Mutating a minibinder against a DUF4406 domain-containing protein

The target is a DUF4406 domain-containing protein from a viral metagenome.

Target sequence: MEKKEMEKGMKVVFIAGPYKAPTIYQTMWNIMEARRIALKYWALGYAVICPHSNSGLFDGGIREEPWYAGDQEFVRRSDIVVAMHGWRNSKGATAEIELAKELGKHIIFEKEEE

Starting binder sequence: SPILSDRELRVAWIPDVKPIFLAMFKWAAAKGPEEAQHFFNFLRDFLKEMLGAADGDADRFIARLRANGDPDEIYDMISDFLDDLIEEVRRQ

Computed backbone of the complex, before any changes:
């Protein structure tokens, strides 16, 4: 009973999308767009893991091995993975989506058009 | 309520990105006029594509920034434009 009550918490969303880009402007664009999607899912009542907000400015735009492994662990602990527009052009986001598929997680694909 | 319309999301999101834009401008201006122009191209595109500014409004605003030679004035113009955009979106 106590475990079931503890398991009634918010569903967790992981935001998978492009991050590192050839220019600082495109990298910052990717971070800001990821933050918009994160805000959307927080507003819908999800707990959100947004790696772009969590660590986006620490590494100067280059992903390290422990960093990549940490995001994979966050995918494993998430209930839903949200794929941002452009995820196919990101090796990291593609790997996260493939892991989500392998684990049978629900995947939501965000569209660019509004 | 945790559910927001697209308009309400923009109203919440613009204040989140505003300090980022201002910091990027200060960085670009410190690099020199060429980098400032790269920033203005970026800001124009972001206003149109992500913040929903009408194409003509974004283009006229950026033209005003390019015509101004004073980074401190440009900083204030960007800050004011984003504040006005928040207010305009709230009224819609």
């Amino acid at each position: 009973m106590e475990k079931k009550e503890m398991e009634k918490g918010m569903k967790v969303v992981f935001i998978a999308g492009p991050y590192k880009a050839p220019t600082i402007y495109q990298t910052m664009w990717n971070i800001m767009e990821a933050r918009r999607i994160a805000l959307k899912y927080w507003a819908l009542g999800y707990a959100v893991i947004c790696p772009h907000s969590n660590s986006g400015l620490f590494d100067g735009g280059i992903r390290e091995e422990p960093w990549y492994a940490g995001d994979q662990e966050f995918v494993r602990r998430s209930d839903i993975v949200v794929a941002m527009h452009g995820w196919r052009n990101s090796k990291g986001a593609t790997a996260e989506i493939e892991l989500a598929k392998e684990l049978g997680k629900h995947i939501i694909f965000e569209k660019e058009e509004e | 309520s945790p559910i927001l319309s697209d308009r309400e999301l923009r109203v919440a999101w613009i204040p989140d990105v505003k300090p980022i834009f201002l910091a990027m401008f200060k960085w670009a201006a410190a690099k020199g006029p060429e980098e400032a122009q790269h920033f203005f191209n970026f800001l124009r595109d972001f206003l149109k594509e992500m913040l929903g500014a009408a194409d003509g409004d974004a283009d006229r605003f950026i033209a005003r920034l390019r015509a101004n030679g004073d980074p401190d004035e440009i900083y204030d113009m960007i800050s004011d434009f984003l504040d006005d955009l928040i207010e305009e979106v709230r009224r819609q």

All structures and binding effects described here come from computation, not from measurement.

1. The binder mutant L9E + D45L ranks far lower than the starting design, which remains the parent. In the parent, L9 on helix 1 lies against target L39 and K40, and D45 on helix 2 touches target W29. The mutant cannot be placed reliably on the target. Putting a charge into a hydrophobic contact is a plausible cause, although D45L may contribute.

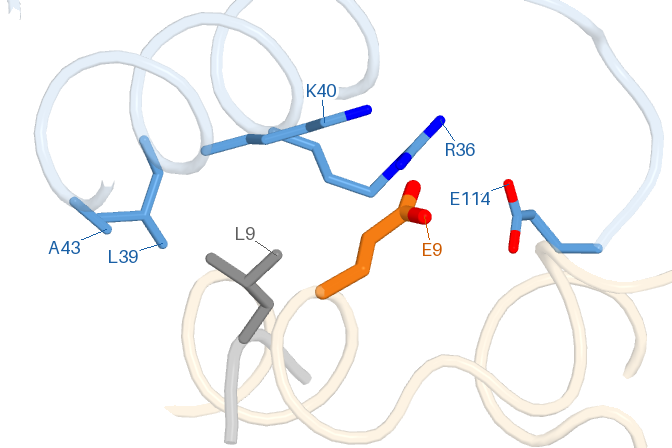
L9E overlaid on the parent's pose, with the old side chain gray, the new one orange, and target residues including R36, L39 and K40 blue. Only one of the repeated predictions is pictured each time, with dashes for its possible hydrogen bonds; the text counts only contacts that most of the models share.

2. L4A + M50P is predicted to stabilize the complex and becomes the parent. Shortening binder loop residue 4 removes its contact with target A43, while proline in helix 2 keeps target W29 but releases target E33. Binder W13 now also reaches target E33 and L39. A better seating of helix 1 may explain the gain, which cannot be assigned to either mutation alone.

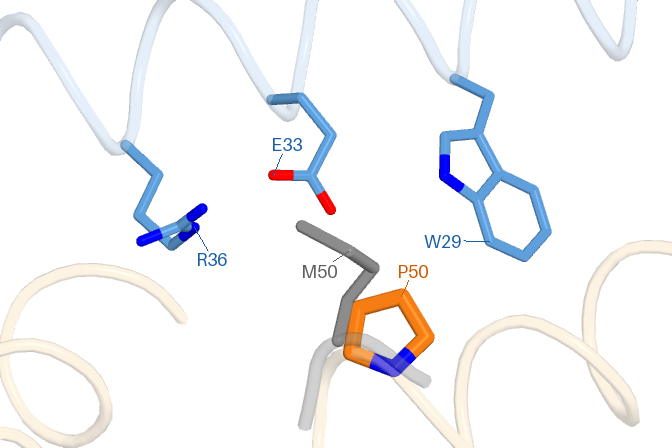
M50P beside target W29, E33 and R36.

3. W13Y + H38K is predicted to bind more weakly and is set aside. Tyrosine in helix 1 preserves tryptophan's hydrogen bond to the backbone of target M32, but its smaller ring no longer packs against target M32 or E33. Binder L9 also loses target R36. In helix 2, lysine touches target Y25 as histidine does, so the visible losses lie along helix 1.

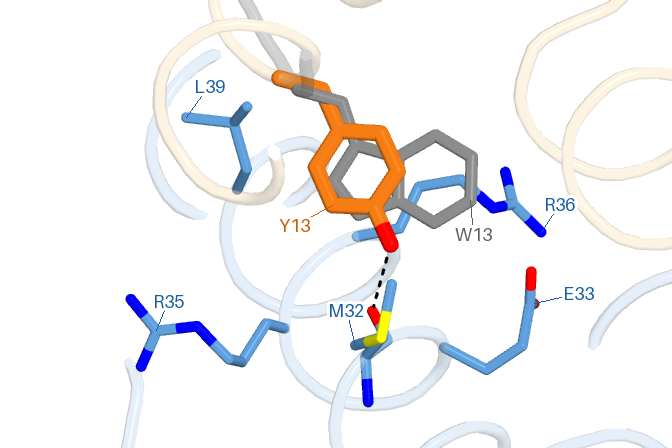
W13Y with target M32, E33, R36 and L39.

4. With D16Q + F46V, the design is much less likely to bind, by the model, and the parent stays. Binder D16 forms a salt bridge with target R35, and binder F46 covers target W29 and M32. No dependable binding mode emerges for the mutant. Losing either the negative charge or the broad aromatic surface could be responsible.

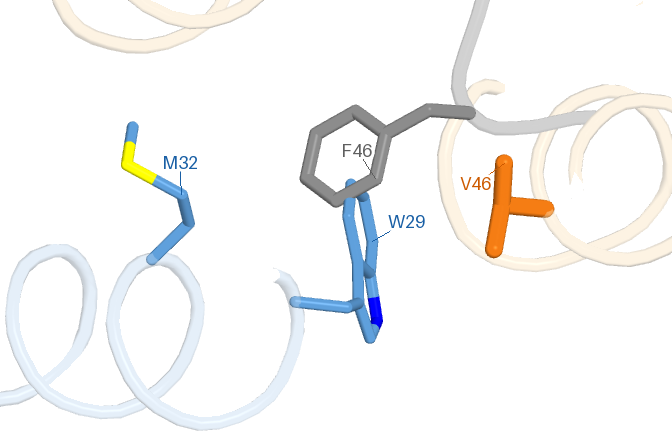
F46V next to target W29 and M32.

5. L9M + M24I ranks lower, so neither helix 1 mutation is kept. Isoleucine retains methionine's contacts with target Y25 and M28. At position 9, however, leucine meets target R36, L39 and K40, whereas methionine reaches only K40. A branched side chain may fill this patch better than a flexible, linear one.

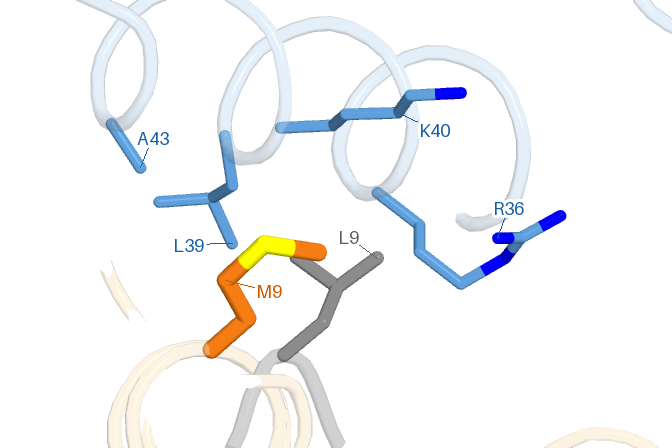
L9M among target R36, L39, K40 and A43.

6. A12W + W13Q is predicted to be very harmful and is discarded. In the parent, A12 only grazes target L39, while W13 spreads across target M32, E33, R36 and L39. The mutant's placement is uncertain. Glutamine can donate a hydrogen bond but lacks a ring, and a tryptophan one position earlier apparently cannot compensate.

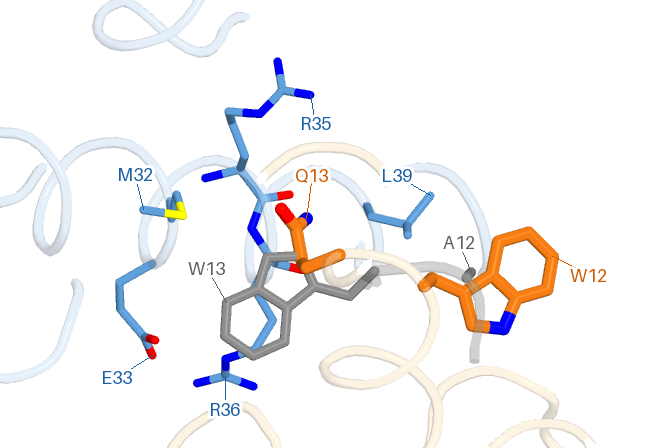
A12W + W13Q with target M32, R35, R36 and L39.

7. L9Y + F39E is predicted to destabilize the complex severely, leaving the parent in place. Binder F39, on helix 2, rests against target Y25 and hydrogen-bonds to it through the backbone. The model finds no convincing arrangement for the mutant. Glutamate may be costly to bury there, and tyrosine may crowd leucine's site beside target L39.

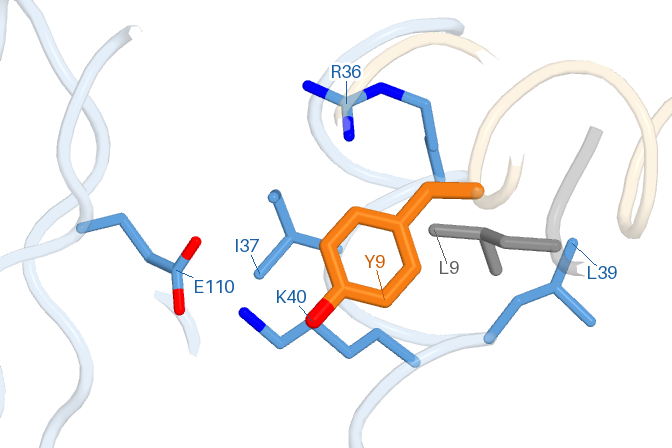
L9Y overlaid on the parent's pose, near target R36, L39 and K40.

8. P2S + V17F ranks far below the parent and is dropped. The loop mutation gives up only a glancing contact with target A43. Phenylalanine in helix 1 still meets target M32, but binder W13 loses its hydrogen bond and its contact with target E33, and binder L9 leaves target R36. The larger ring probably wedges its neighbors away from the surface.

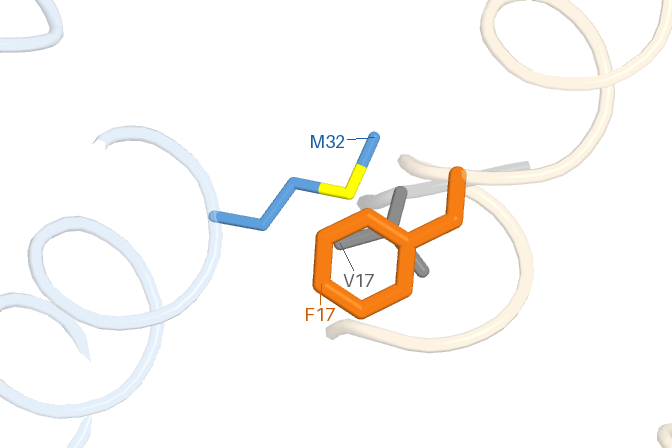
V17F against target M32.

9. Weaker binding is predicted for P2L + L9W, and the parent is retained. Binder residue 2 loses its faint touch on target A43, and tryptophan at 9 keeps target R36 but not L39 or K40. The binder shifts: its W13 gains target R35 and its F42 gains target M28, but W13 forfeits its hydrogen bond and its packing with target E33 and R36. Extra bulk at 9 may displace the helix.

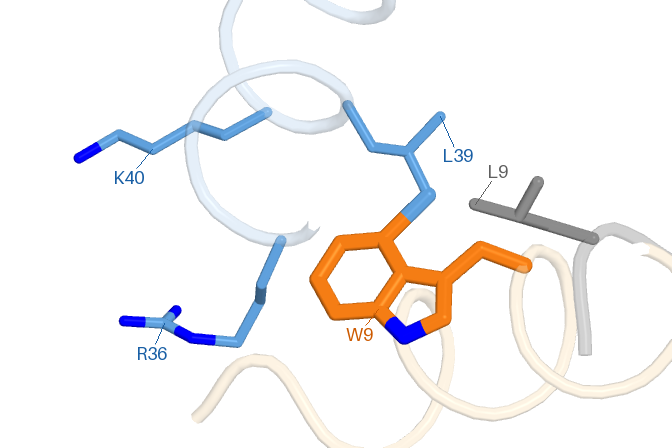
L9W near target R36, L39 and K40, with the parent overlaid on the mutant's pose.

10. F39V + F42L is far less likely to bind, by the model, and goes no further. Both parental rings project from helix 2 toward target Y25, and F42 also contacts target W29 and M32. The mutant has no well-defined docked position. Its side chains remain hydrophobic, which suggests that size or aromatic shape matters at one or both sites.

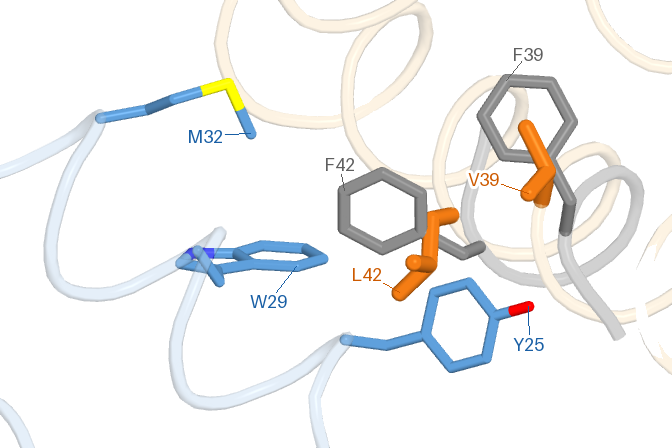
F39V + F42L overlaid on the parent's pose, with target Y25, W29 and M32.

11. W13Y + F21L is predicted to bind more tightly, and both mutations are carried forward. Tyrosine keeps the hydrogen bond and packs against target M32 and R36, though not E33 or L39. Leucine replaces phenylalanine against target M32. Binder A12 settles onto target L39, while binder L9 loses target R36. Since W13Y also occurs in lower-ranking mutant 3, its partner matters; a smaller residue at 21 may let helix 1 fit around target M32.

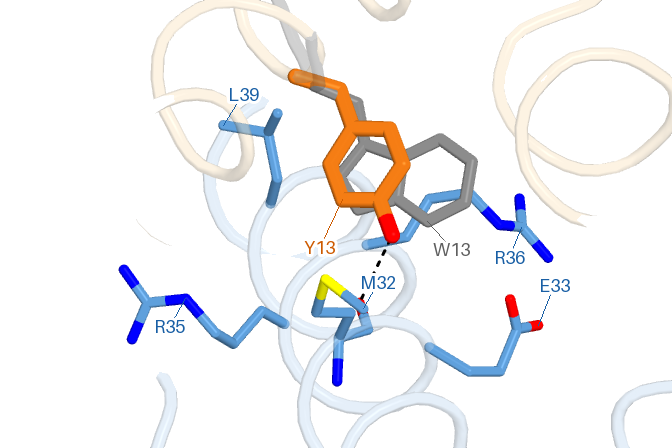
W13Y facing target M32, R35, R36 and L39.

12. I3L + H38K is predicted to be harmless but no help, so the parent is unchanged. Binder loop residue 3 touches target L44 before and after, and binder residue 38 stays against target Y25. Leucine resembles isoleucine, and the hydrocarbon portion of lysine may substitute for the histidine ring.

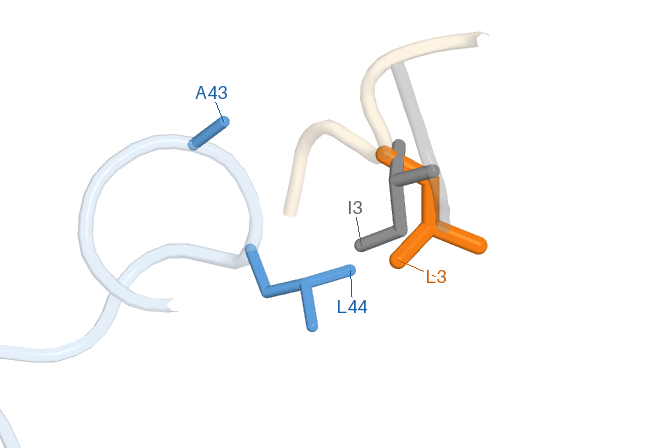
I3L beside target A43 and L44.

13. A12S + M24A is predicted to destabilize the complex and is not adopted. Polar serine only brushes target L39, where alanine packs. Farther along helix 1, alanine at 24 keeps target M28 but cannot reach target Y25. Both mutations thin the nonpolar contact, a likely reason for the decline.

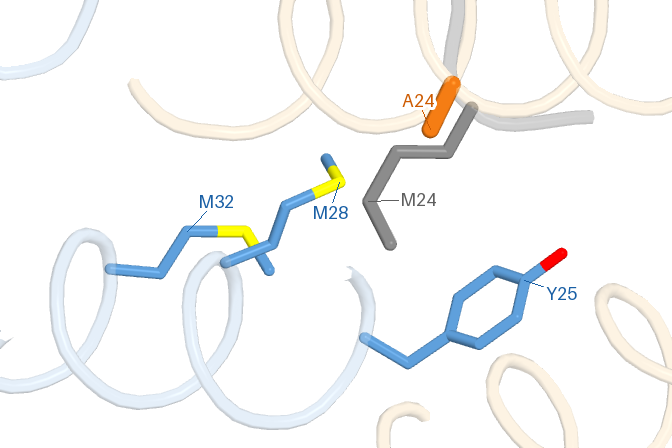
M24A with target Y25, M28 and M32.

14. E35I + F39W ranks much lower, and the parent stands. Binder E35 hydrogen-bonds to target Y25 through both side chain and backbone, and binder F39 does so through its backbone. These bonds all disappear: isoleucine scarcely reaches the tyrosine, although tryptophan still lies against it. Hydrophobic contact alone seems insufficient for this partly polar side chain.

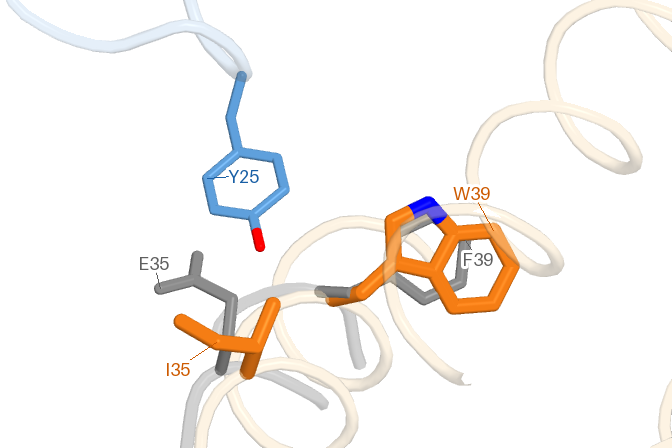
E35I + F39W around target Y25.

15. I3L + P15K is predicted to be helpful and becomes the parent. Binder L3 moves from target L44 to A43 and G45, forming a backbone-to-backbone hydrogen bond with A43. Binder L9 gains target A43 and binder I20 gains target R35, while binder A12 loses target L39. Residue 15 makes no lasting target contact in either form. Because I3L brings no gain in mutant 12, removing a helix-distorting proline may be what allows this rearrangement, though P15K is not tested alone.

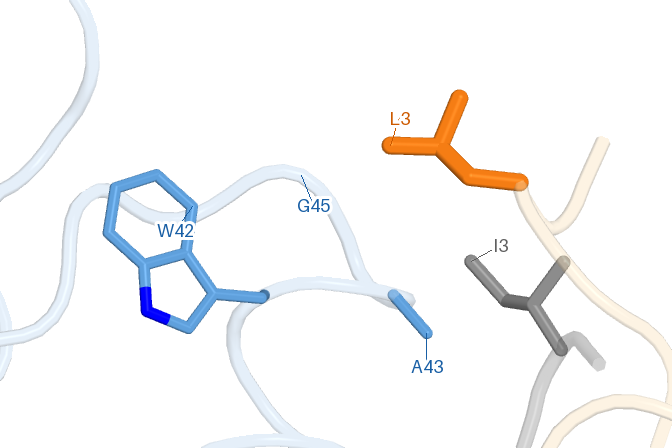
I3L near target W42, A43 and G45, with the parent overlaid on the mutant's pose.

16. L21F + E49Y is predicted to bind more weakly and is rejected. The restored phenylalanine still touches target M32, but binder I20 loses target R35. Tyrosine in helix 2 trades glutamate's contact with target W29 for a hydrogen bond to the backbone of target E113, and binder L3 picks up target M1. These contacts near the target's chain ends apparently do not repay the losses.

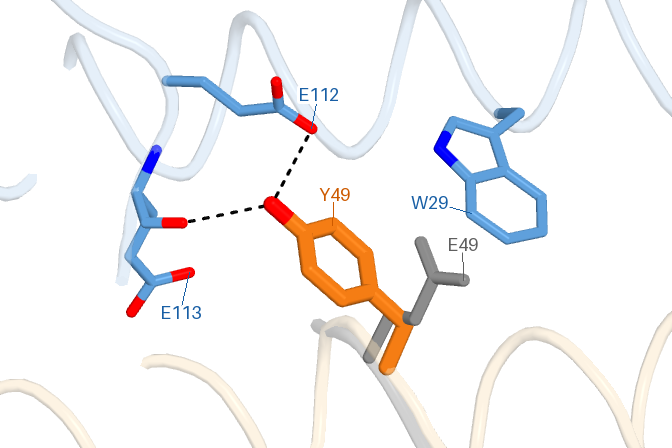
E49Y with target W29, E112 and E113.

The best design is mutant 15, which ranks far higher than the start and carries I3L + L4A + W13Y + P15K + F21L + M50P. Its interface is predicted with confidence.

Final binder sequence: SPLASDRELRVAYIKDVKPILLAMFKWAAAKGPEEAQHFFNFLRDFLKEPLGAADGDADRFIARLRANGDPDEIYDMISDFLDDLIEEVRRQ

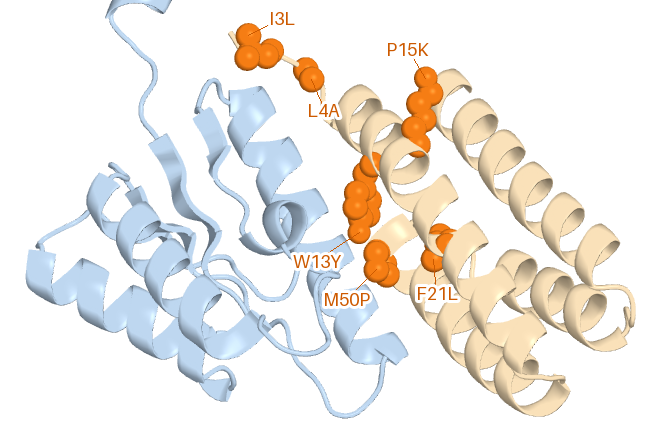
The final complex, with the target pale blue, the binder pale orange, and side chains that differ from the start as orange spheres.

The predictions favor a pair of binder helices that cover target Y25, W29 and M32 with closely fitted side chains. Since the mutations come in pairs, individual preferences are inferences. On helix 1, the favored pattern is leucine at 9, an aromatic hydrogen-bond donor at 13 for the backbone of target M32, and aspartate at 16 opposite target R35. Aliphatic residues at 17, 20 and 21 surround target M32, and methionine at 24 spans target Y25 and M28.

On helix 2, the model prefers glutamate at 35 to hydrogen-bond with target Y25, phenylalanines at 39, 42 and 46, and continued contact with target W29 from 45, 49 and 50. Leucine at loop position 3, together with replacement of the binder's proline at 15, adds a backbone hydrogen bond to target A43. The predictions disfavor negative charge at 9 or 39, large rings at 9 or 17, smaller replacements for the helix 2 phenylalanines, and loss of the polar partners of target Y25 and R35.